User: The target is a lipase from Campylobacterales, possibly just one domain of it.

Target sequence: MEDIRICYMGDSFVKGIGDPNKLGWAGRLSYISQNSERNITNYNLGVRGDTSADILARWESEAKVRLPHFSINCVVFSFGVNDTIVENGIARVAIAQSMKNLRDILGVAKVKYNTLMIGPPPIDDERQNISIKSYDEAYASVCNMLGVNYLSIFDKLINDEVWMEEVRNNDHAHPRENGYDILSQYIYDWSGWWFA

Starting nanobody, numbered sequentially along the chain: QVQLVESGGGLVRPGGSLRLSCAASGSISSIDILGWYRQAPGKQRELVARITSDGITRYADSVKGRFTISRDNAKNAVYLQMNSLKPEDTAVYYCNAKLFMTRIYQYWGQGTQVTVSS

Predicted starting complex, target first:
């Protein structure tokens, strides 16, 4: 029985806000990834409202206490929507700084742990979605340069009627149980996912 | 170091069948997951089927009922029987292996072309 420990680092989407089952995509993904040969410890470390800067500040210390050297240790990052929020005409974290934050996170994480990055999802806001897609593309470039597997989810989900309808009918940002199920299955089928 | 070599691709008419094979070689103690992925031009690489060492399978929805994955643990080989082929199945098919050690290692084959056309 393999001892696998996964820290899911990110924002409200990692936490699974909107999911009545309180699992989000991280909980669902861990569940379907288990079998008789592996035991997965799931650490959902999503924090509502977190930006790339917030993740940079906390991820390493939070991972260290949860990921001992004797287990198979994994960190999955997903963030960026909150970086794109405009306050006083300026993004909370401008794209160049967001890219730098991601480089600083992944530069350390990829050396210490099995590391993946999942891109930011779309929301129900056309203007902000333009920005989110730009950050998605920038993150893909950063991950490619660092040799970290990246899954872009923006184009998949903006064209998914279930995701977009649940977001629209909830709070214009977060889906419900079916949207999180769709996202978890999309990640599970991705070649970069470790346990597919 | 693991090497994966695919074979069995080719040109086939709609409704036809093909059998893909992939043999793993190199310094192998055991392979935890063997699978097939495919990539059509302009599209992302997608799962076709995978199988664990204890025989648990998963199939993409688009191939369920038409494709069957199997493995031979003694030969470190994985097979994909593809029946009722459709033009939408046209792609380069890649063998994939994952090994869970102190780190998670992933290996890819070079790919084999499958073309389904009338």
């Amino acid at each position: 029985m393999e001892d696998i420990r996964i820290c899911y680092m990110g924002d409200s989407f990692v936490k699974g806000i909107g999911d009545p089952n309180k699992l989000g995509w991280a909980g669902r993904l861990s569940y379907i990834s288990q079998n008789s040969e592996r035991n997965i410890t799931n650490y959902n470390l999503g924090v509502r409202g977190d930006t790339s800067a917030d993740i940079l500040a906390r991820w390493e210390s939070e991972a260290k206490v949860r990921l001992p050297h004797f287990s198979i240790n994994c960190v999955v990052f997903s963030f960026g929507v909150n970086d794109t929020i405009v306050e006083n005409g300026i993004a909370r974290v401008a794209i160049a700084q967001s890219m730098k934050n991601l480089r600083d996170i992944l530069g350390v994480a990829k050396v210490k742990y099995n590391t993946l990055m999942i891109g930011p999802p779309p929301i129900d806001d056309e203007r902000q979605n333009i920005s989110i897609k730009s950050y998605d593309e920038a993150y893909a470039s950063v991950c490619n340069m660092l040799g970290v597997n990246y899954l872009s989810i923006f184009d998949k989900l903006i064209n998914d009627e279930v995701w977009m309808e649940e977001v629209r009918n909830n709070d214009h940002a977060h889906p419900r149980e079916n949207g999180y199920d769709i996202l978890s299955q999309y990640i599970y089928d991705w070649s970069g996912w470790w346990f597919a | 170091q693991v090497q994966l070599v695919e074979s069995g691709g080719g040109l086939v008419r709609p409704g036809g069948s093909l059998r893909l094979s992939c043999a793993a070689s190199g310094s192998i103690s055991s392979i935890d997951i063997l699978g097939w992925y495919r990539q059509a031009p302009g599209k992302q690489r997608e799962l076709v089927a995978r199988i664990t060492s204890d025989g648990i399978t998963r199939y993409a929805d688009s191939v369920k009922g038409r494709f069957t994955i199997s493995r031979d643990n003694a030969k470190n080989a994985v097979y994909l029987q593809m029946n009722s082929l459709k033009p939408e199945d046209t792609a380069v098919y890649y063998c994939n292996a994952k090994l869970f050690m102190t780190r998670i290692y992933q290996y890819w084959g070079q790919g084999t072309q499958v073309t389904v056309s009338s």

All structures and binding effects here, however believable, are computed rather than measured.

How does the nanobody fare with I33V and R58Y?

Model: This variant is far inferior by the score. In the baseline, Ile33 in CDR1 rests against the target's Phe195 and Ala196. Arg58 in CDR2 hydrogen-bonds to Gln185, lies against Tyr188 and forms a salt bridge with Asp189. The variant cannot be placed reliably, so neither substitution can be singled out, and both are dropped.

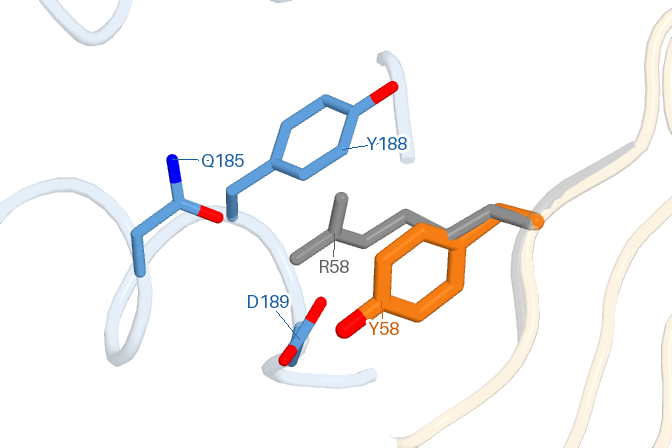
R58Y overlaid on the baseline pose, with the old side chain gray, the new one orange and target Gln185, Tyr188 and Asp189 blue. The close-ups each come from a single predicted structure, whose polar contacts are dashed; the text goes by what most predictions agree on, which may be fewer bonds.

User: What about I33V with R50F?

Model: By the score it is far inferior, with no dependable pose. Arg50 in CDR2 normally hydrogen-bonds to the target's Tyr188 and the backbone of Ala196. Phenylalanine cannot make those bonds, though the shorter valine may also contribute.

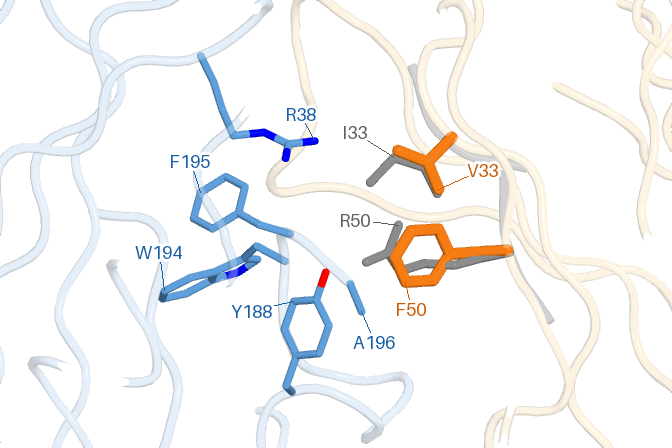
R50F and I33V overlaid near target Tyr188, Phe195 and Ala196.

User: And R58L alone?

Model: It is far inferior by the score, and its placement is uncertain. Leucine offers nothing polar to the target's Gln185 or Asp189, which suggests that hydrophobic contact alone is insufficient here.

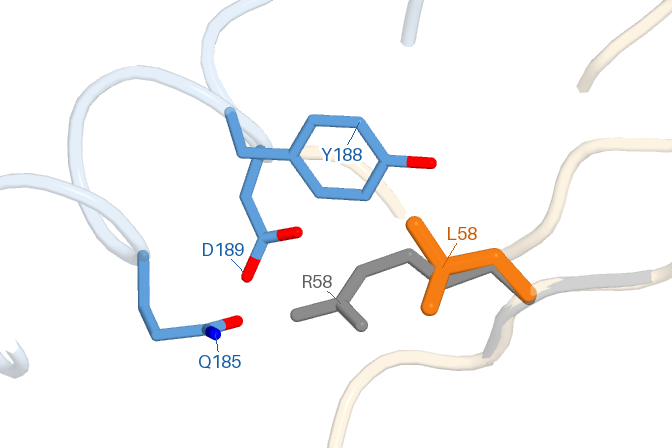
R58L overlaid near target Gln185, Tyr188 and Asp189.

User: What do R50L and F100I do?

Model: They leave the variant far inferior by the score. Leucine removes Arg50's hydrogen bonds, while isoleucine replaces a CDR3 ring that contacts the target's Glu2, Arg38 and Phe195. No clear pose emerges to separate these effects.

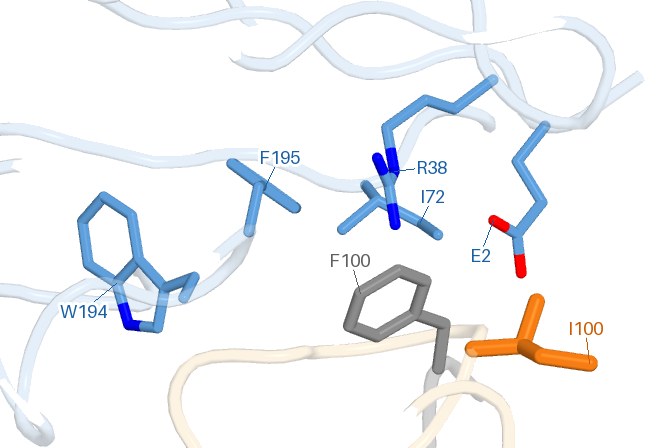
F100I overlaid near target Glu2, Arg38 and Phe195.

User: How about D54Y with M101F?

Model: The score marks this pair as far inferior. Asp54 in CDR2 hydrogen-bonds to the target's Ser36 but sits beside the similarly charged Glu37, and Met101 in CDR3 only grazes Ile72. Two rings might crowd these sites, but without a trustworthy pose that is a guess.

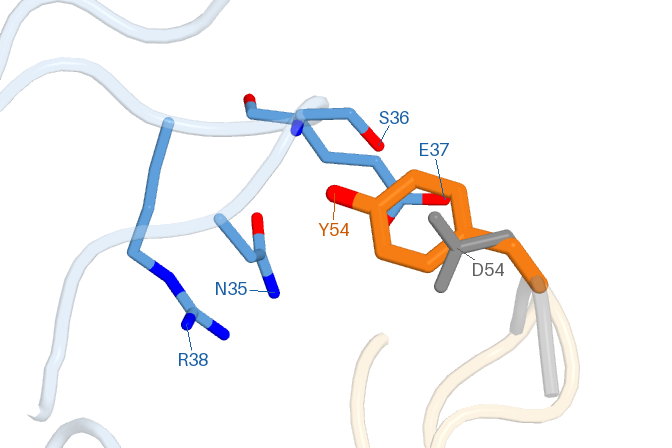
D54Y overlaid near target Ser36 and Glu37.

User: What happens with R50W and F100W?

Model: The result is far inferior by the score, with no settled placement. Tryptophan may be too bulky for Arg50's site by the target's Tyr188, for Phe100's site by Phe195, or for both.

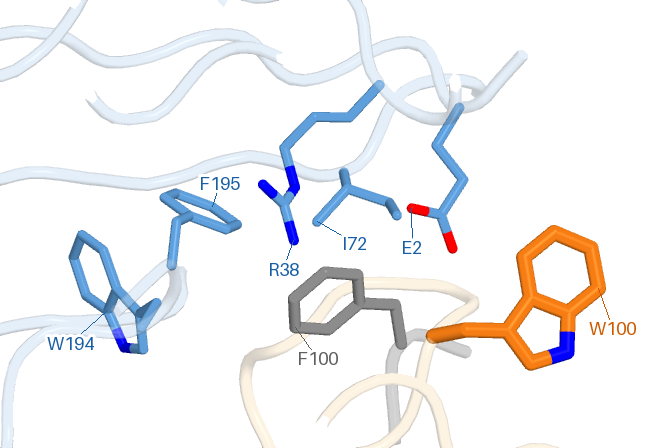
F100W overlaid near target Glu2, Arg38 and Phe195.

User: And M101L with I104T?

Model: This variant is far inferior by the score and lacks a credible pose, so the starting design remains the baseline. Met101 makes little contact, but Ile104 in CDR3 nestles against the target's Ile72, Asn114, Trp194 and Phe195. A smaller, polar threonine plausibly suits that mostly hydrophobic patch poorly, although it is not tested alone.

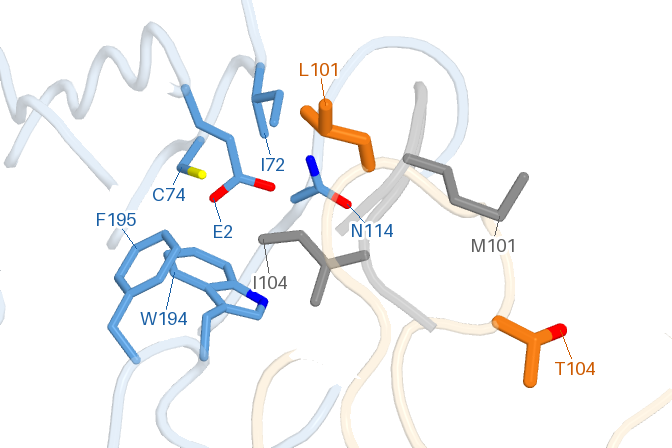
I104T and M101L overlaid near target Ile72, Asn114, Trp194 and Phe195.

User: What does F100L give?

Model: It is superior by the score and becomes the baseline. Where the ring touches the target's Glu2, Arg38 and Phe195, leucine keeps only Phe195. Contacts alone do not explain the gain, but leucine may fit more easily beside the charged residues while preserving the hydrophobic contact.

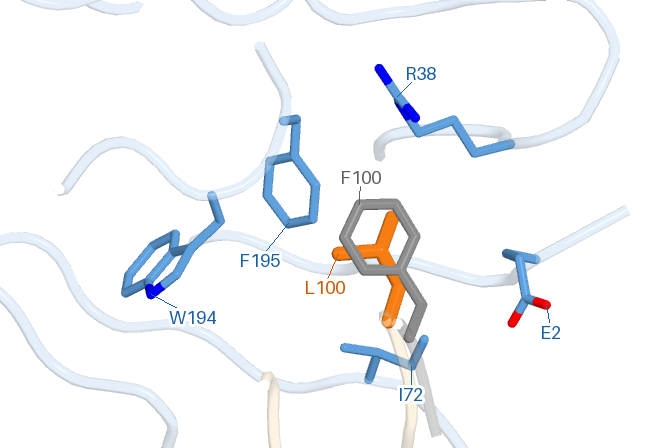
F100L near target Glu2, Arg38 and Phe195.

User: How do I33W and R103G fare on that baseline?

Model: Together they are far inferior by the score, and the pose is unresolved. Tryptophan adds bulk beside the target's Phe195 and Ala196. Glycine removes the hydrogen bonds from Arg103 in CDR3 to the backbone of Lys110, Val111 and Tyr113, and may loosen the loop. Either could be responsible.

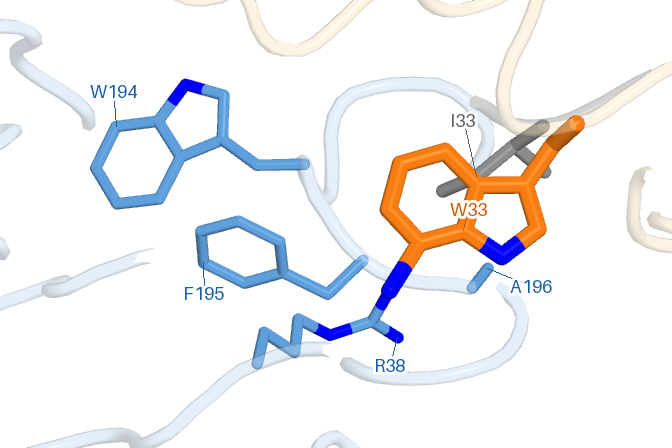
I33W near target Phe195 and Ala196.

User: What about R58L with Leu100 in place?

Model: Again it is far inferior by the score, with no reliable placement. Failure in both backgrounds supports the inference that position 58 needs to bond with the target's Gln185 and Asp189.

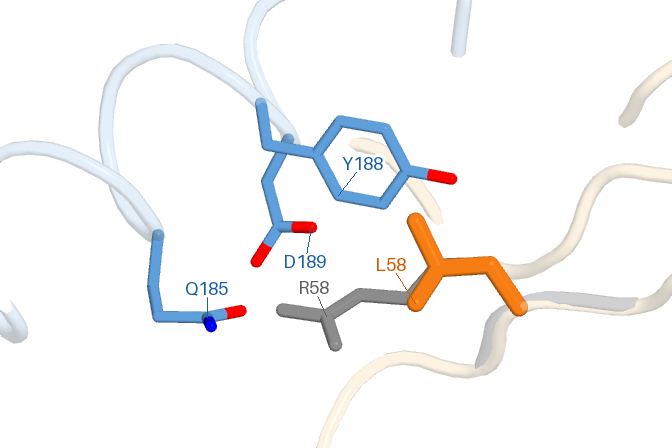
R58L overlaid near target Gln185, Tyr188 and Asp189.

User: And R58K with Q106P?

Model: By the score, the pair is far inferior. Lys58 retains the target's Tyr188 and the Asp189 salt bridge but loses Gln185. Proline gives up Gln106's faint contact with Ser191 and may distort the end of CDR3. Framework Leu47 also leaves Asp189, while Asp54 gains a bond to the Ser36 backbone. Keeping the charge does not rescue this variant, though the proline could be at fault.

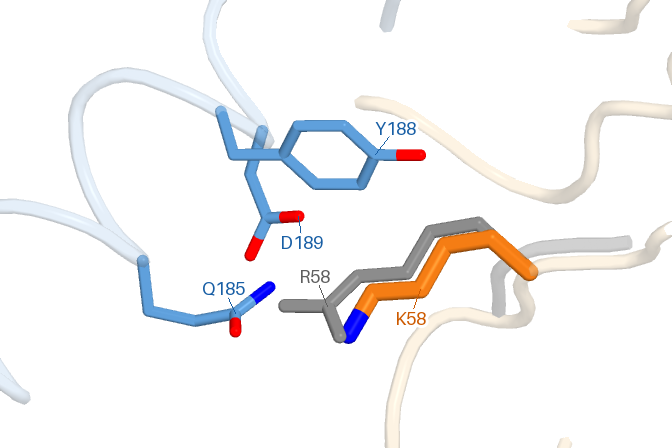
R58K near target Gln185, Tyr188 and Asp189.

User: What does R103K do?

Model: It is about level by the score, so the baseline stays. Lysine loses all of the arginine's bonds to the target backbone and merely brushes Asn114. Those bonds apparently add little to predicted binding.

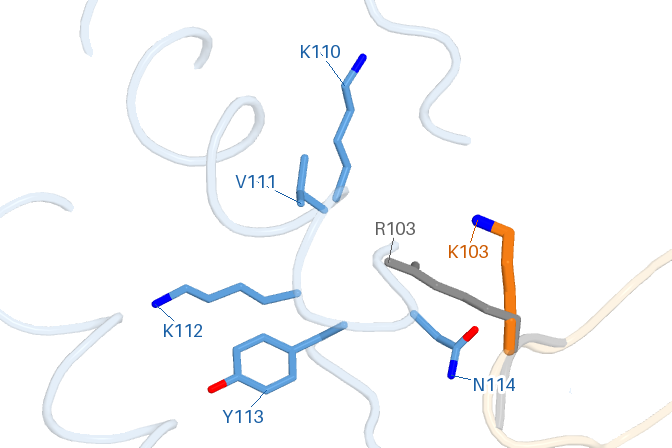
R103K near target Lys110, Val111, Tyr113 and Asn114.

User: How about I33V with L100F?

Model: That variant is far inferior by the score. Val33 keeps the target's Ala196 but loses Phe195. The restored Phe100 touches Glu2, Arg38, Trp194 and Phe195, while the binder's Thr102 loses its backbone hydrogen bond to Asn114. Undoing F100L probably accounts for part of the decline, and the valine may add to it.

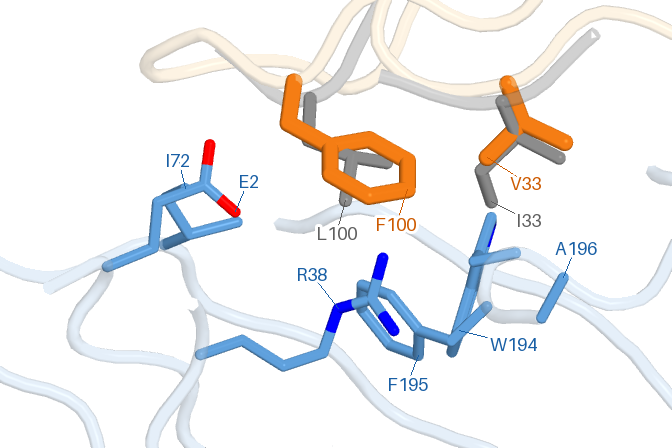
L100F and I33V near target Glu2, Arg38, Trp194, Phe195 and Ala196.

User: What comes of R58Y with R103F?

Model: This pair is superior by the score, and both substitutions join Leu100 in the baseline. Tyr58 hydrogen-bonds to the target's Gln185 and Asp189 and lies against Tyr188, keeping all three partners without a charge. Phe103 trades backbone bonds for contact with Lys112 and Tyr113, whose long chain and ring can suit an aromatic neighbor.

The framework engages more as well: Arg45 meets Ser191, and Leu47 gains Tyr188 and a backbone-to-backbone bond with Asp189. Meanwhile Ile33 leaves Phe195 and Ala196, and Asp54 loses its Ser36 bond. Neither substitution can take sole credit, but tyrosine is evidently acceptable here, so its earlier failure may reflect I33V or the different background.

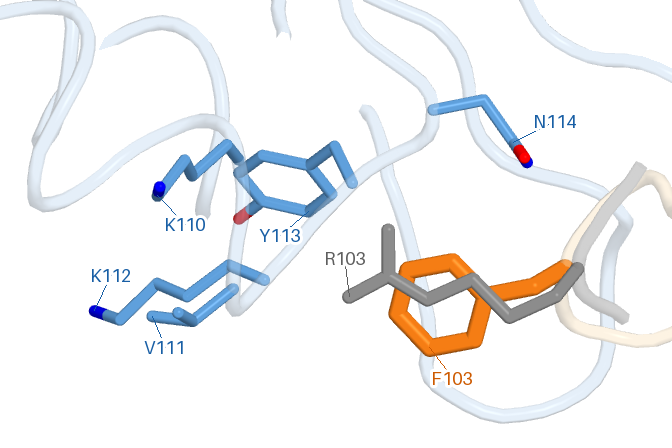
R103F near target Lys112 and Tyr113.

User: And T52N with M101G?

Model: The variant is inferior by the score and is not kept. Thr52 in CDR2 touches and hydrogen-bonds to the target's Glu37, whereas asparagine only skims Asn35 and Glu37. Gly101 makes marginal contact, much as methionine does, but may make CDR3 floppier. The new Arg45 and Leu47 contacts vanish, and gains elsewhere, including Ile33 with Phe195 and Phe103 with Val111, apparently do not compensate.

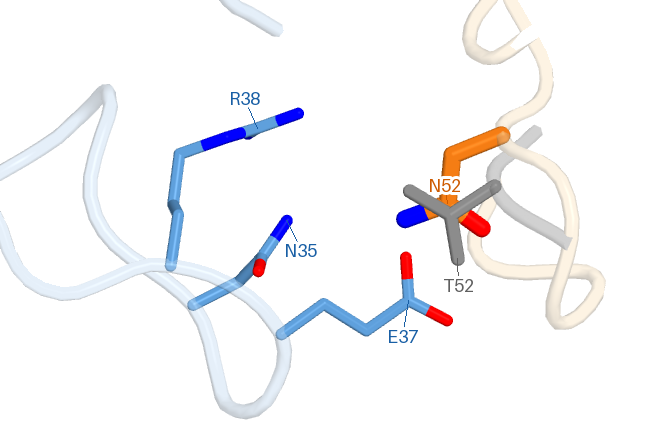
T52N near target Asn35 and Glu37.

User: Which design is best overall?

Model: The one carrying R58Y, F100L and R103F. It is far superior to the start by the score, and its interface is predicted with confidence.

Final sequence: QVQLVESGGGLVRPGGSLRLSCAASGSISSIDILGWYRQAPGKQRELVARITSDGITYYADSVKGRFTISRDNAKNAVYLQMNSLKPEDTAVYYCNAKLLMTFIYQYWGQGTQVTVSS

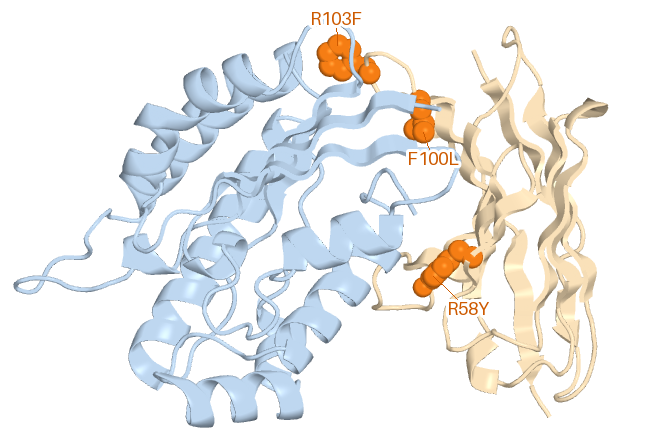
The final complex, with the target pale blue, the binder pale orange and the side chains changed from the start as orange spheres.

User: What does this target want from a binder?

Model: The predictions favor covering the hydrophobic patch around the target's Trp194 and Phe195 with aliphatic side chains: leucine rather than phenylalanine at binder position 100, and isoleucine at 104. Backbone bonds from Thr102 and Ile104 to the target's Asn114, and Lys98's bonds to the backbone of Trp193 and Trp194, hold CDR3 alongside.

At position 58 they favor a long side chain that hydrogen-bonds to the target's Gln185 and Asp189 while lying against Tyr188, as tyrosine and arginine do. Position 103 appears more tolerant and accepts an aromatic ring. The best design also keeps Arg50 bonded to the target's Tyr188 and Ala196, Thr52 bonded to Glu37, and framework contacts around Asp189 and Ser191.

The clearest thing to avoid is leucine at 58. Hydrophobic replacements for Arg50, changes to Ile33, threonine at 104, and glycine or proline in CDR3 also look unfavorable, though that evidence comes only from paired substitutions.